# Nanobody variants against a Bacillota phage gp6-like head-tail connector protein

Target, the phage gp6-like head-tail connector protein from Bacillota: MEKEELKLYLRVDGSEEDSLITALQMSAEEYLTKEGINKDYTKELYKLAIKLLVVQWYEYRAVVLFENNCMHQLPYNLDAIITQLKKV

Starting nanobody, numbered sequentially along the chain: QVQLVESGGGLVQPGGSLRLSCAASGFSFESSGLYDLGWFRQAPGQGLEAVAAIFTVGDRAYYADSVKGRFTISRDNSKNTLYLQMNSLRAEDTAVYYCAAGNIIYPYGIEDFEYWGQGTLVTVSS

This is the structural model for those sequences.
């Protein structure tokens, strides 16, 4: 997935946050690898999983930390996506 | 082997300012992957709450509503140090303040920060 596709999903213009966005994408890839999901940007479902993780950390970090909602703040649709990816 | 050591707490009058520091060792803000760095606090008889957070990459910072406009989180990656500038302090800011760090890939929230400092007491009183 090209970084510009990810930035469009985040609604980010310019290059000022490119290093953070790259680091977040790499962290999302690592998270999914730990879940048993190999990197595969030919799968639209994999691309969506990456986008949802990055959005969660980039946009909704404050909600997770400051609302004290520490129990698994992943969107419920992300859980379903991860489950589908594990089914091959 | 990872250590976080806070300093800069003390007694201050309402409206005053303090700057907290958190020196990290055993991991590097620059080279150890993407970490979430945070300041947390616990007032007497209260639970632990998040105050501010910043990643080890970029300048994007996050704040609790109660401190926005008064507190500023920052870091100096070359010194491996996290800071909290606290301005316009109020009595309700009285708490033990903790520095914390966690790799972002762990499950989410306060309980998933792996590394914690010992805490530094901030007392805001007349």
């Amino acid at each position: 997935m090209e970084k510009e596709e990810l930035k469009l999903y985040l609604r980010v213009d310019g290059s000022e946050e490119d290093s953070l966005i790259t680091a977040l994408q790499m962290s999302a890839e690592e998270y999914l690898t730990k879940e048993g999901i190999n990197k595969d940007y030919t799968k639209e479902l994999y691309k969506l999983a990456i986008k949802l993780l990055v959005v969660q950390w980039y946009e909704y970090r404050a909600v997770v930390l400051f609302e004290n909602n520490c129990m698994h703040q992943l969107p419920y649709n992300l859980d379903a996506i991860i489950t589908q990816l594990k089914k091959v | 082997q990872v250590q976080l050591v806070e300093s800069g707490g003390g007694l201050v009058q309402p409206g005053g300012s303090l700057r907290l520091s958190c020196a990290a060792s055993g991991f590097s803000f620059e080279s150890s992957g993407l970490y979430d760095l945070g300041w947390f606090r616990q007032a007497p008889g209260q639970g632990l709450e998040a105050v501010a957070a910043i990643f080890t990459v970029g300048d994007r910072a996050y704040y609790a509503d109660s401190v926005k406009g008064r507190f500023t989180i920052s870091r100096d990656n070359s010194k491996n140090t996290l800071y909290l500038q606290m301005n316009s302090l109020r009595a309700e800011d009285t708490a033990v303040y903790y520095c914390a760090a966690g790799n972002i890939i762990y499950p989410y929230g306060i309980e998933d920060f792996e590394y914690w400092g010992q805490g530094t007491l901030v007392t805001v009183s007349s």

The structures and binding outcomes described here were all computed rather than measured.

## The CDR loops along the target helices

The first variant carried valine in place of both Ile105 and Ile110 in the binder's CDR3. It came out about level in the prediction, and the starting design remained the parent. Val105 still met target Ser27, Glu30 and Tyr31 but no longer reached Lys34, apparently at little cost. Position 110 made no consistent contact with either side chain.

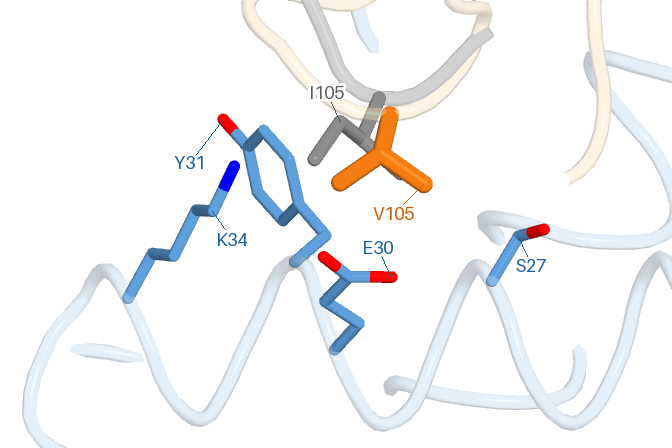
Valine (orange) in place of binder Ile105 (gray), with target Ser27, Glu30, Tyr31 and Lys34 (blue). The close-ups each come from a single predicted structure, whose polar contacts are dashed; only those that persist from model to model count as bonds in the text.

Leucine in place of Arg60 (CDR2), with phenylalanine in place of Tyr108 (CDR3), was strongly disfavored by the calculation. The variant could not be placed reliably. Binder Arg60 had formed a salt bridge with target Glu17 and hydrogen bonds to Tyr58, neither of which a leucine side chain can supply.

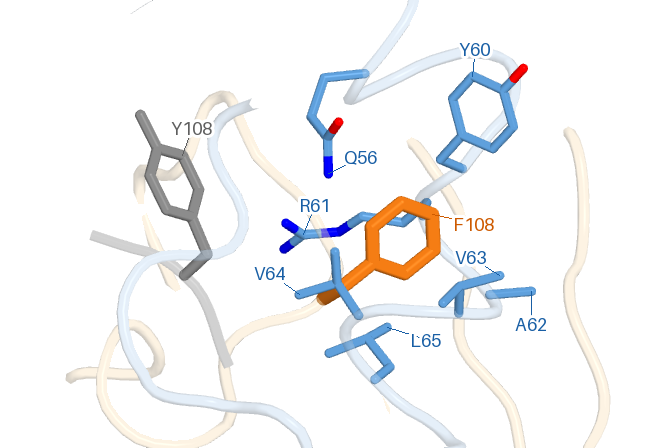
Phenylalanine in place of binder Tyr108, overlaid on the parent's pose near target Arg61, Val64 and Leu65.

A variant with valine in place of Asp36 (CDR1), methionine in place of Arg60 and isoleucine in place of Tyr108 came out far behind in the prediction. No dependable binding mode emerged, possibly because both salt bridges were removed, including that between binder Asp36 and target Arg61.

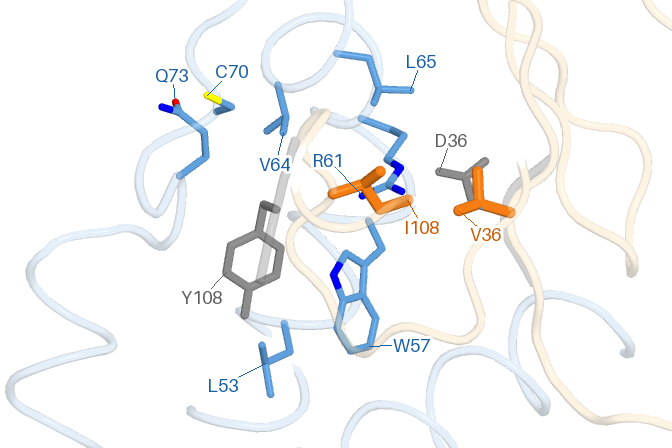
Isoleucine and valine in place of binder Tyr108 and Asp36, on the parent's pose near target Trp57 and Arg61.

Arginine in place of Leu34 (CDR1), with tryptophan in place of Phe113 (CDR3), was computed to be unfavorable. Arg34 gained a salt bridge to target Glu30 but gave up leucine's contact with target Leu24. Trp113 only grazed target Leu65, against which phenylalanine had rested. The new charge pair seemingly could not offset poorer nonpolar packing.

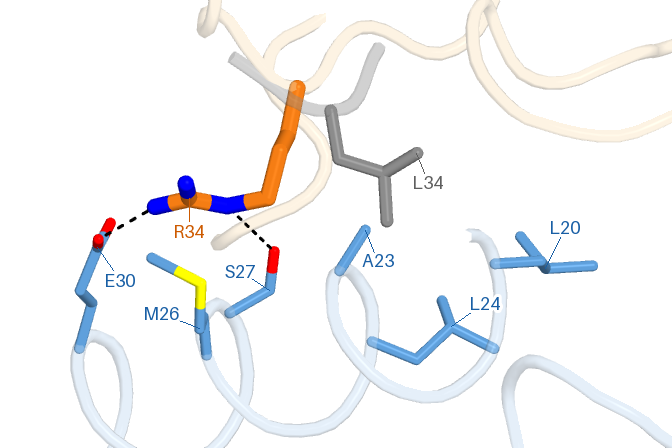
Arginine in place of binder Leu34, with target Ala23, Leu24, Met26 and Glu30.

The calculation heavily disfavored glycine in place of Arg60 combined with aspartate in place of Tyr106 (CDR3). The binder's position became uncertain. Tyr106 had only brushed target Lys34, so removal of the well-connected arginine side chain was the likelier cause.

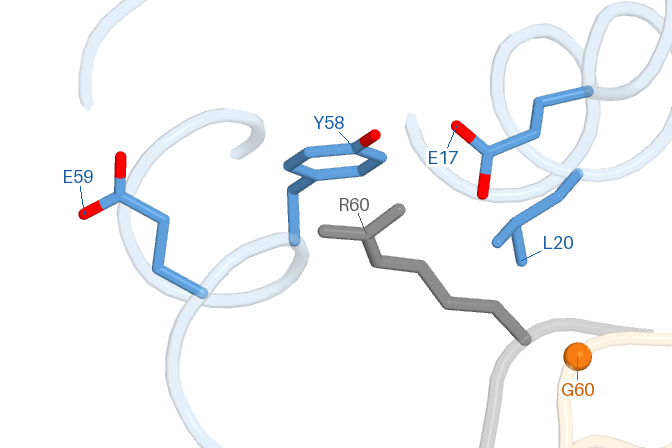
Glycine in place of binder Arg60, with target Glu17, Leu20, Tyr58 and Glu59.

Within CDR2, phenylalanine in place of Arg60 and alanine in place of Tyr62 were together computed to be highly unfavorable. No trustworthy complex resulted. Binder Tyr62 had hydrogen-bonded to the backbone of target Trp57 and Tyr58 and lain against Arg61, Ala62 and Phe66, so two polar anchors were probably lost at once.

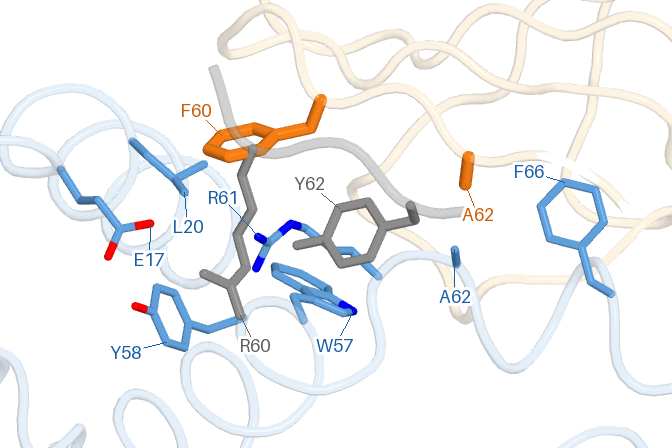
Phenylalanine and alanine in place of binder Arg60 and Tyr62, with target Glu17, Trp57, Tyr58 and Phe66.

With threonine in place of Val57 (CDR2) and tyrosine in place of Ile105, the binder fell far behind in the prediction. Its placement was unresolved. Threonine may have been too polar for valine's site at target Ser19, Leu20 and Ala23, or tyrosine too bulky beside target Tyr31.

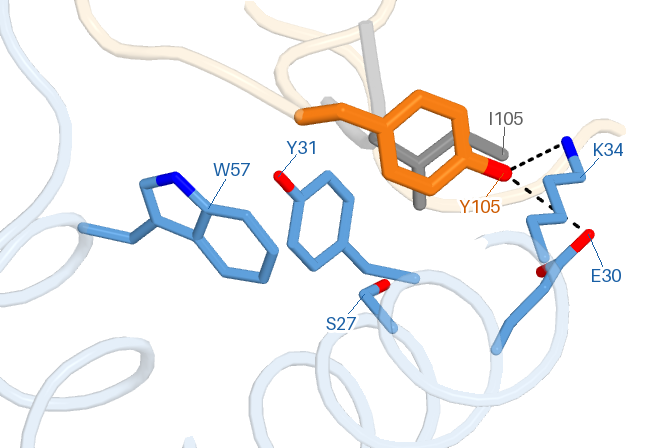
Tyrosine in place of binder Ile105, with target Ser27, Glu30, Tyr31 and Lys34.

## Contacts around target Trp57 and Arg61

Glycine in place of binder Asp36, with leucine in place of Tyr108, was strongly disfavored by the calculation. The model settled on no clear arrangement. Glycine could not keep the salt bridge to target Arg61, and leucine lacked the ring that had met target Trp57 and His72; either loss could have mattered.

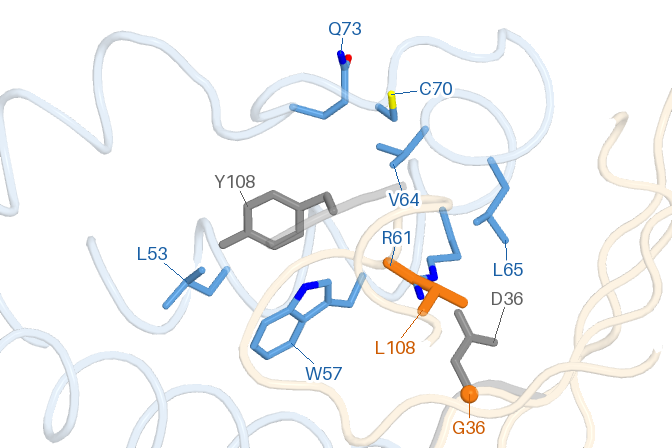
Leucine and glycine in place of binder Tyr108 and Asp36, on the parent's pose near target Trp57 and Arg61.

Isoleucine in place of Pro107, with threonine in place of Tyr108, came out ahead in the prediction, and this CDR3 variant became the parent. Thr108 surrendered tyrosine's contacts and only skimmed target Val64 and Asn69, while position 107 still made no lasting contact. Binder Ile105 newly reached target Trp57. Removing the proline and the large ring may have let the loop settle differently, since the mutated residues' own contacts did not explain the gain.

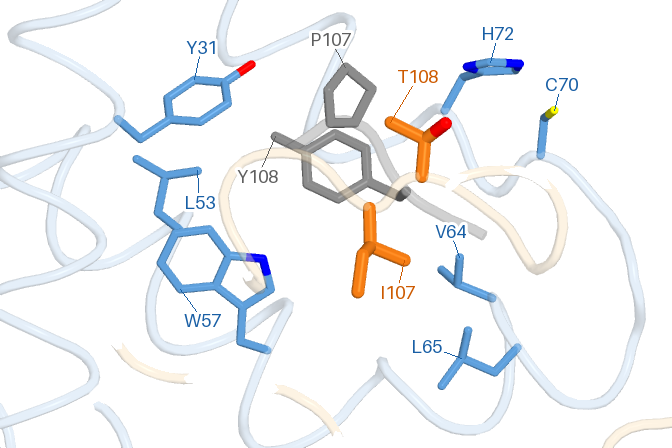
Threonine and isoleucine in place of binder Tyr108 and Pro107, with target Trp57, Val64 and His72.

The binder combining isoleucine in place of Leu34, histidine in place of Arg60 and phenylalanine in place of Ile104 (CDR3) was computed to be very unfavorable. It had no well-defined position. Histidine may have been too short to keep arginine's hydrogen bonds to target Tyr58, and phenylalanine may have crowded target Trp57.

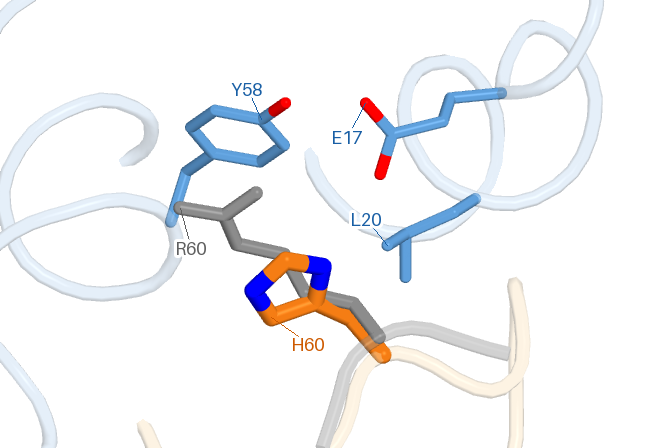
Histidine in place of binder Arg60, on the parent's pose near target Glu17, Leu20 and Tyr58.

## CDR2 and the surface around target Leu20

Lysine in place of Leu37 (CDR1), with proline in place of Ala53 and arginine in place of Phe55 (both CDR2), came out far behind in the prediction. No reliable complex was obtained. Phe55 had rested against target Leu20 and Arg61, a plausibly poor setting for a positive charge, although the lysine or proline could also have disturbed the nanobody's fold.

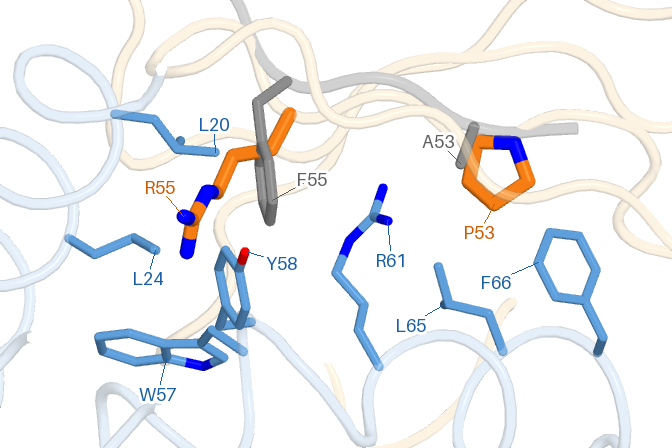
Arginine and proline in place of binder Phe55 and Ala53, on the parent's pose near target Leu20, Arg61 and Phe66.

The calculation disfavored a binder with isoleucine in place of Leu37, serine in place of Val57 and phenylalanine in place of Tyr106. Valine had fitted against target Ser19, Leu20 and Ala23, whereas serine scarcely reached the first two. Position 37 stayed off the interface and Phe106 kept its contact with target Lys34, pointing to the small, polar serine as the probable cause.

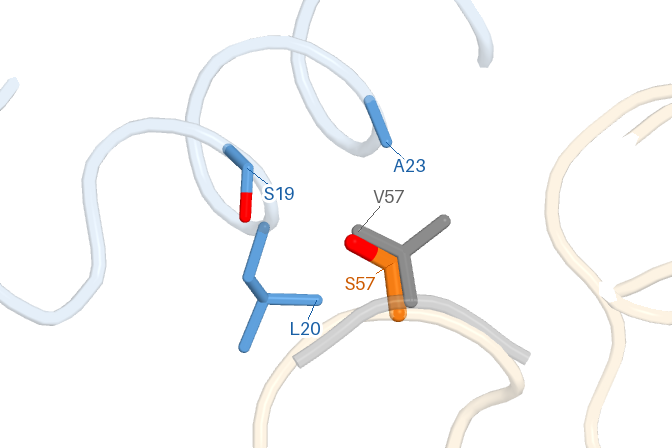
Serine in place of binder Val57, with target Ser19, Leu20 and Ala23.

Tyrosine in place of binder Phe55, with methionine in place of Ile104, was computed to be unfavorable. Tyr55 added hydrogen bonds to target Arg61 and the Trp57 backbone, and Met104 stayed against that tryptophan. Binder Ile105, however, lost target Tyr31, Lys34 and Trp57, suggesting that packing lost elsewhere outweighed the new bonds.

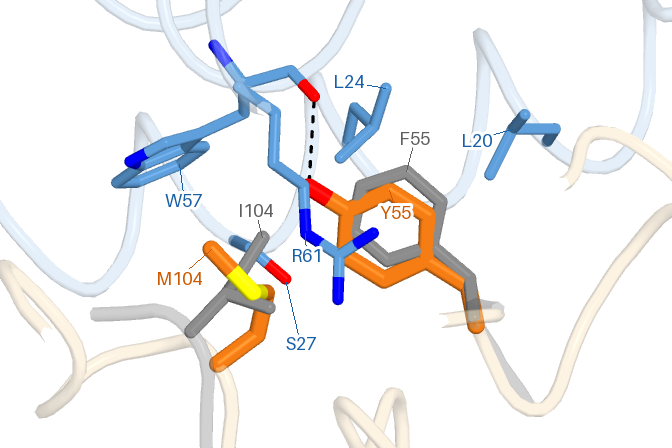
Tyrosine and methionine in place of binder Phe55 and Ile104, with target Leu20, Leu24, Trp57 and Arg61.

## Target Arg61, the Met71 region and neighboring contacts

Glutamate in place of Asp36, with glutamine in place of Glu114 (CDR3), was favored by the calculation, and both mutations were carried forward. The longer Glu36 kept the salt bridge to target Arg61, while position 114 remained without steady contact. Binder Phe55 gained target Trp57, and binder Thr108 formed a main-chain hydrogen bond with target Met71. The extra methylene may have allowed better seating, but it was not tested alone.

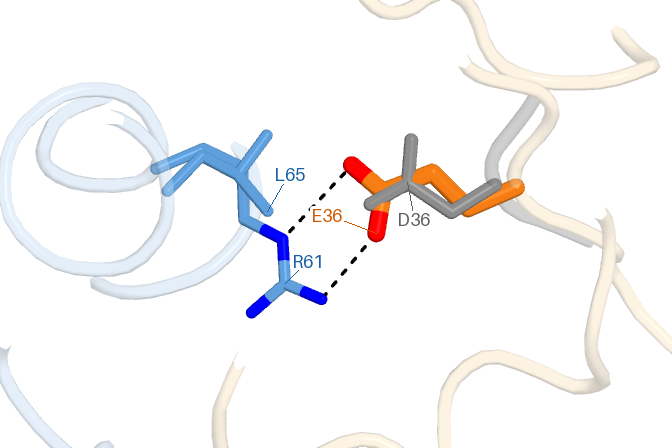
Glutamate in place of binder Asp36, with target Arg61 and Leu65.

Restoring aspartate in place of Glu36, proline in place of Ile107 and tyrosine in place of Thr108 put the binder far behind in the prediction. It shifted on the target, and Tyr108 made none of threonine's contacts with target Met71 and His72. Because binder Gln114 was retained, the parent's advantage appeared to depend on one or more of the reverted positions.

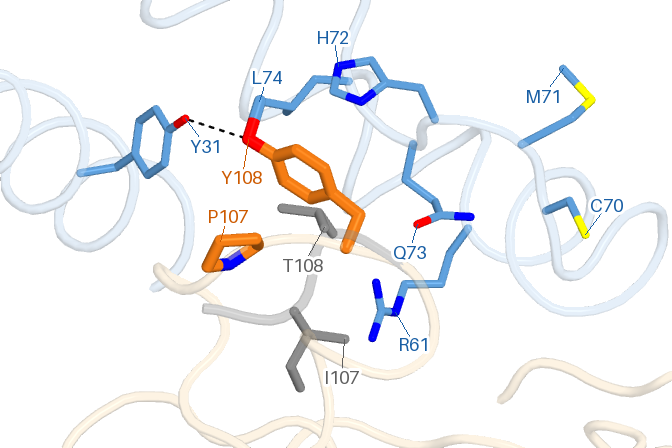
Tyrosine and proline in place of binder Thr108 and Ile107, with target Arg61, Met71 and His72.

Aspartate in place of binder Glu36, now with proline in place of Phe55, was computed to be strongly unfavorable. The salt bridge survived, and Pro55 touched target Leu20 but not Trp57. Binder Arg60, Tyr62 and Thr108 each lost hydrogen bonding to the target backbone. Proline may have distorted CDR2, with a possible contribution from the shorter acid.

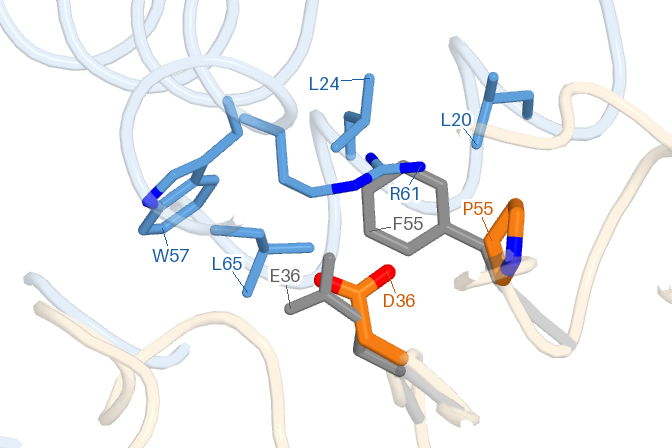
Proline and aspartate in place of binder Phe55 and Glu36, with target Leu20, Trp57 and Arg61.

In CDR3, valine in place of Ile104 together with alanine in place of Ile105 came out behind in the prediction. Val104 still met target Trp57, but Ala105 fell short of target Ser27 and Lys34, and the hydrogen bond to target Met71 disappeared. Alanine was probably too small to cover this helix face.

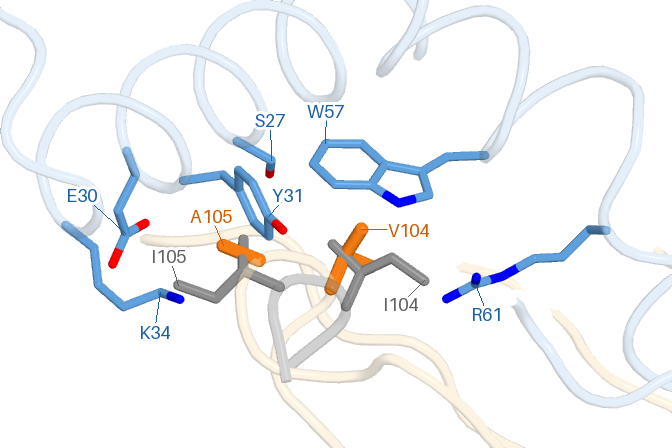
Alanine and valine in place of binder Ile105 and Ile104, with target Ser27, Tyr31, Lys34 and Trp57.

The calculation strongly disfavored alanine in place of binder Phe55 combined with leucine in place of Ile107. The binding mode became indeterminate. Ile107 had made only glancing contact with target Arg61, so loss of the ring spanning target Leu20 and Trp57 was the more plausible explanation.

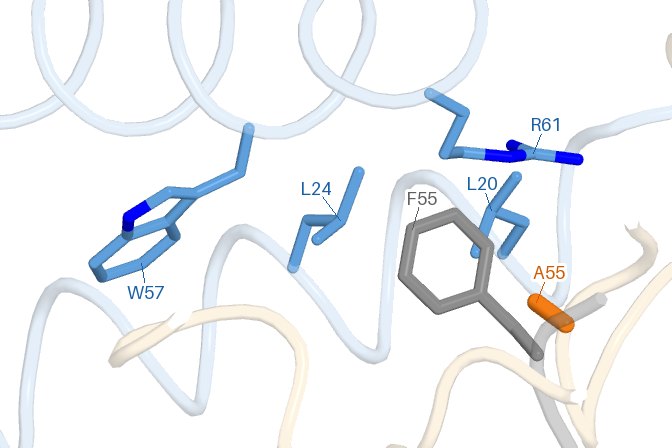
Alanine in place of binder Phe55, with target Leu20, Leu24, Trp57 and Arg61.

Isoleucine in place of Gly33 (CDR1), with aspartate in place of Asn103 and valine in place of Ile104 (both CDR3), was computed to be favorable, and all three mutations were kept. Positions 33 and 103 made no persistent contact before or after, and Val104 met target Trp57 as isoleucine had, leaving the gain unexplained by contacts. Valine's acceptance here suggested that Ala105 had been the liability in their earlier pairing.

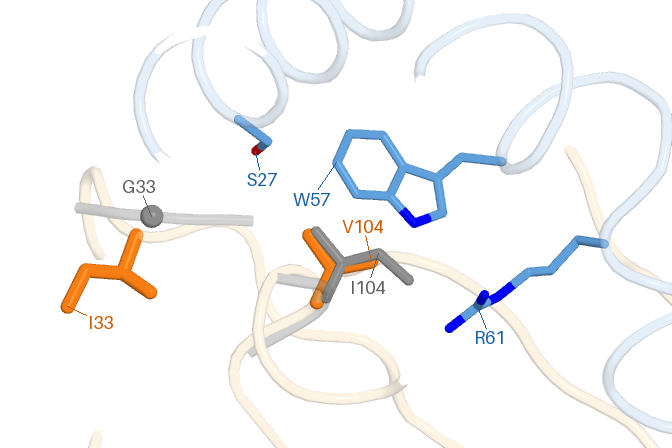
Valine and isoleucine in place of binder Ile104 and Gly33, with target Ser27, Trp57 and Arg61.

## The interface as a whole

This last variant was the best overall, far ahead of the starting design in the prediction: QVQLVESGGGLVQPGGSLRLSCAASGFSFESSILYELGWFRQAPGQGLEAVAAIFTVGDRAYYADSVKGRFTISRDNSKNTLYLQMNSLRAEDTAVYYCAAGDVIYITGIEDFQYWGQGTLVTVSS

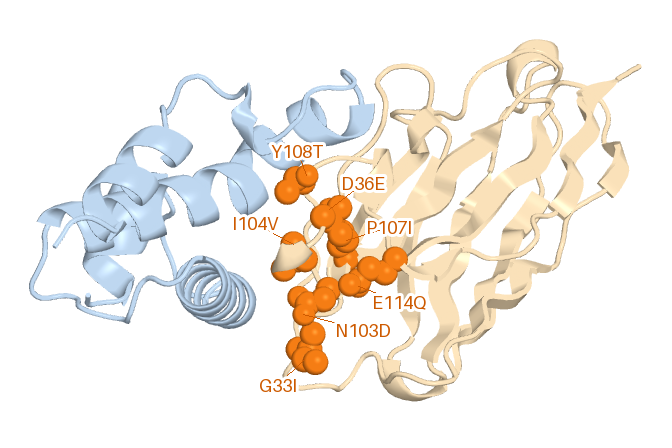
The final complex, with the target pale blue, the binder pale orange and side chains differing from the start as orange spheres.

The final interface was modelled with confidence. In binder CDR2, the predictions favored phenylalanine at 55 against target Leu20, Leu24 and Trp57, a compact nonpolar valine at 57, and hydrogen bonding from Arg60 and Tyr62 to target Tyr58. Binder Arg60 now paired with target Glu59. In CDR1, they favored leucine at 34 and an acid at 36 opposite target Arg61, with glutamate in the best designs.

In CDR3, they favored branched aliphatic residues at 104 and 105, facing target Trp57 and the Ser27–Lys34 helix, respectively. They also preferred the Ile107–Thr108 pair, whose backbone bonded to target Arg61 and Met71. Binder Ile110, Phe113 and framework Ala50 and Ala64 together covered the hydrophobic target residues Leu65 and Phe66.

The calculations argued against replacing binder Arg60 or Phe55, removing the charge at 36, and using very small residues at 57, 62 or 105. Added polar bonds did not appear to repay lost packing. Every variant combined mutations, so these preferences for individual positions remained inferences.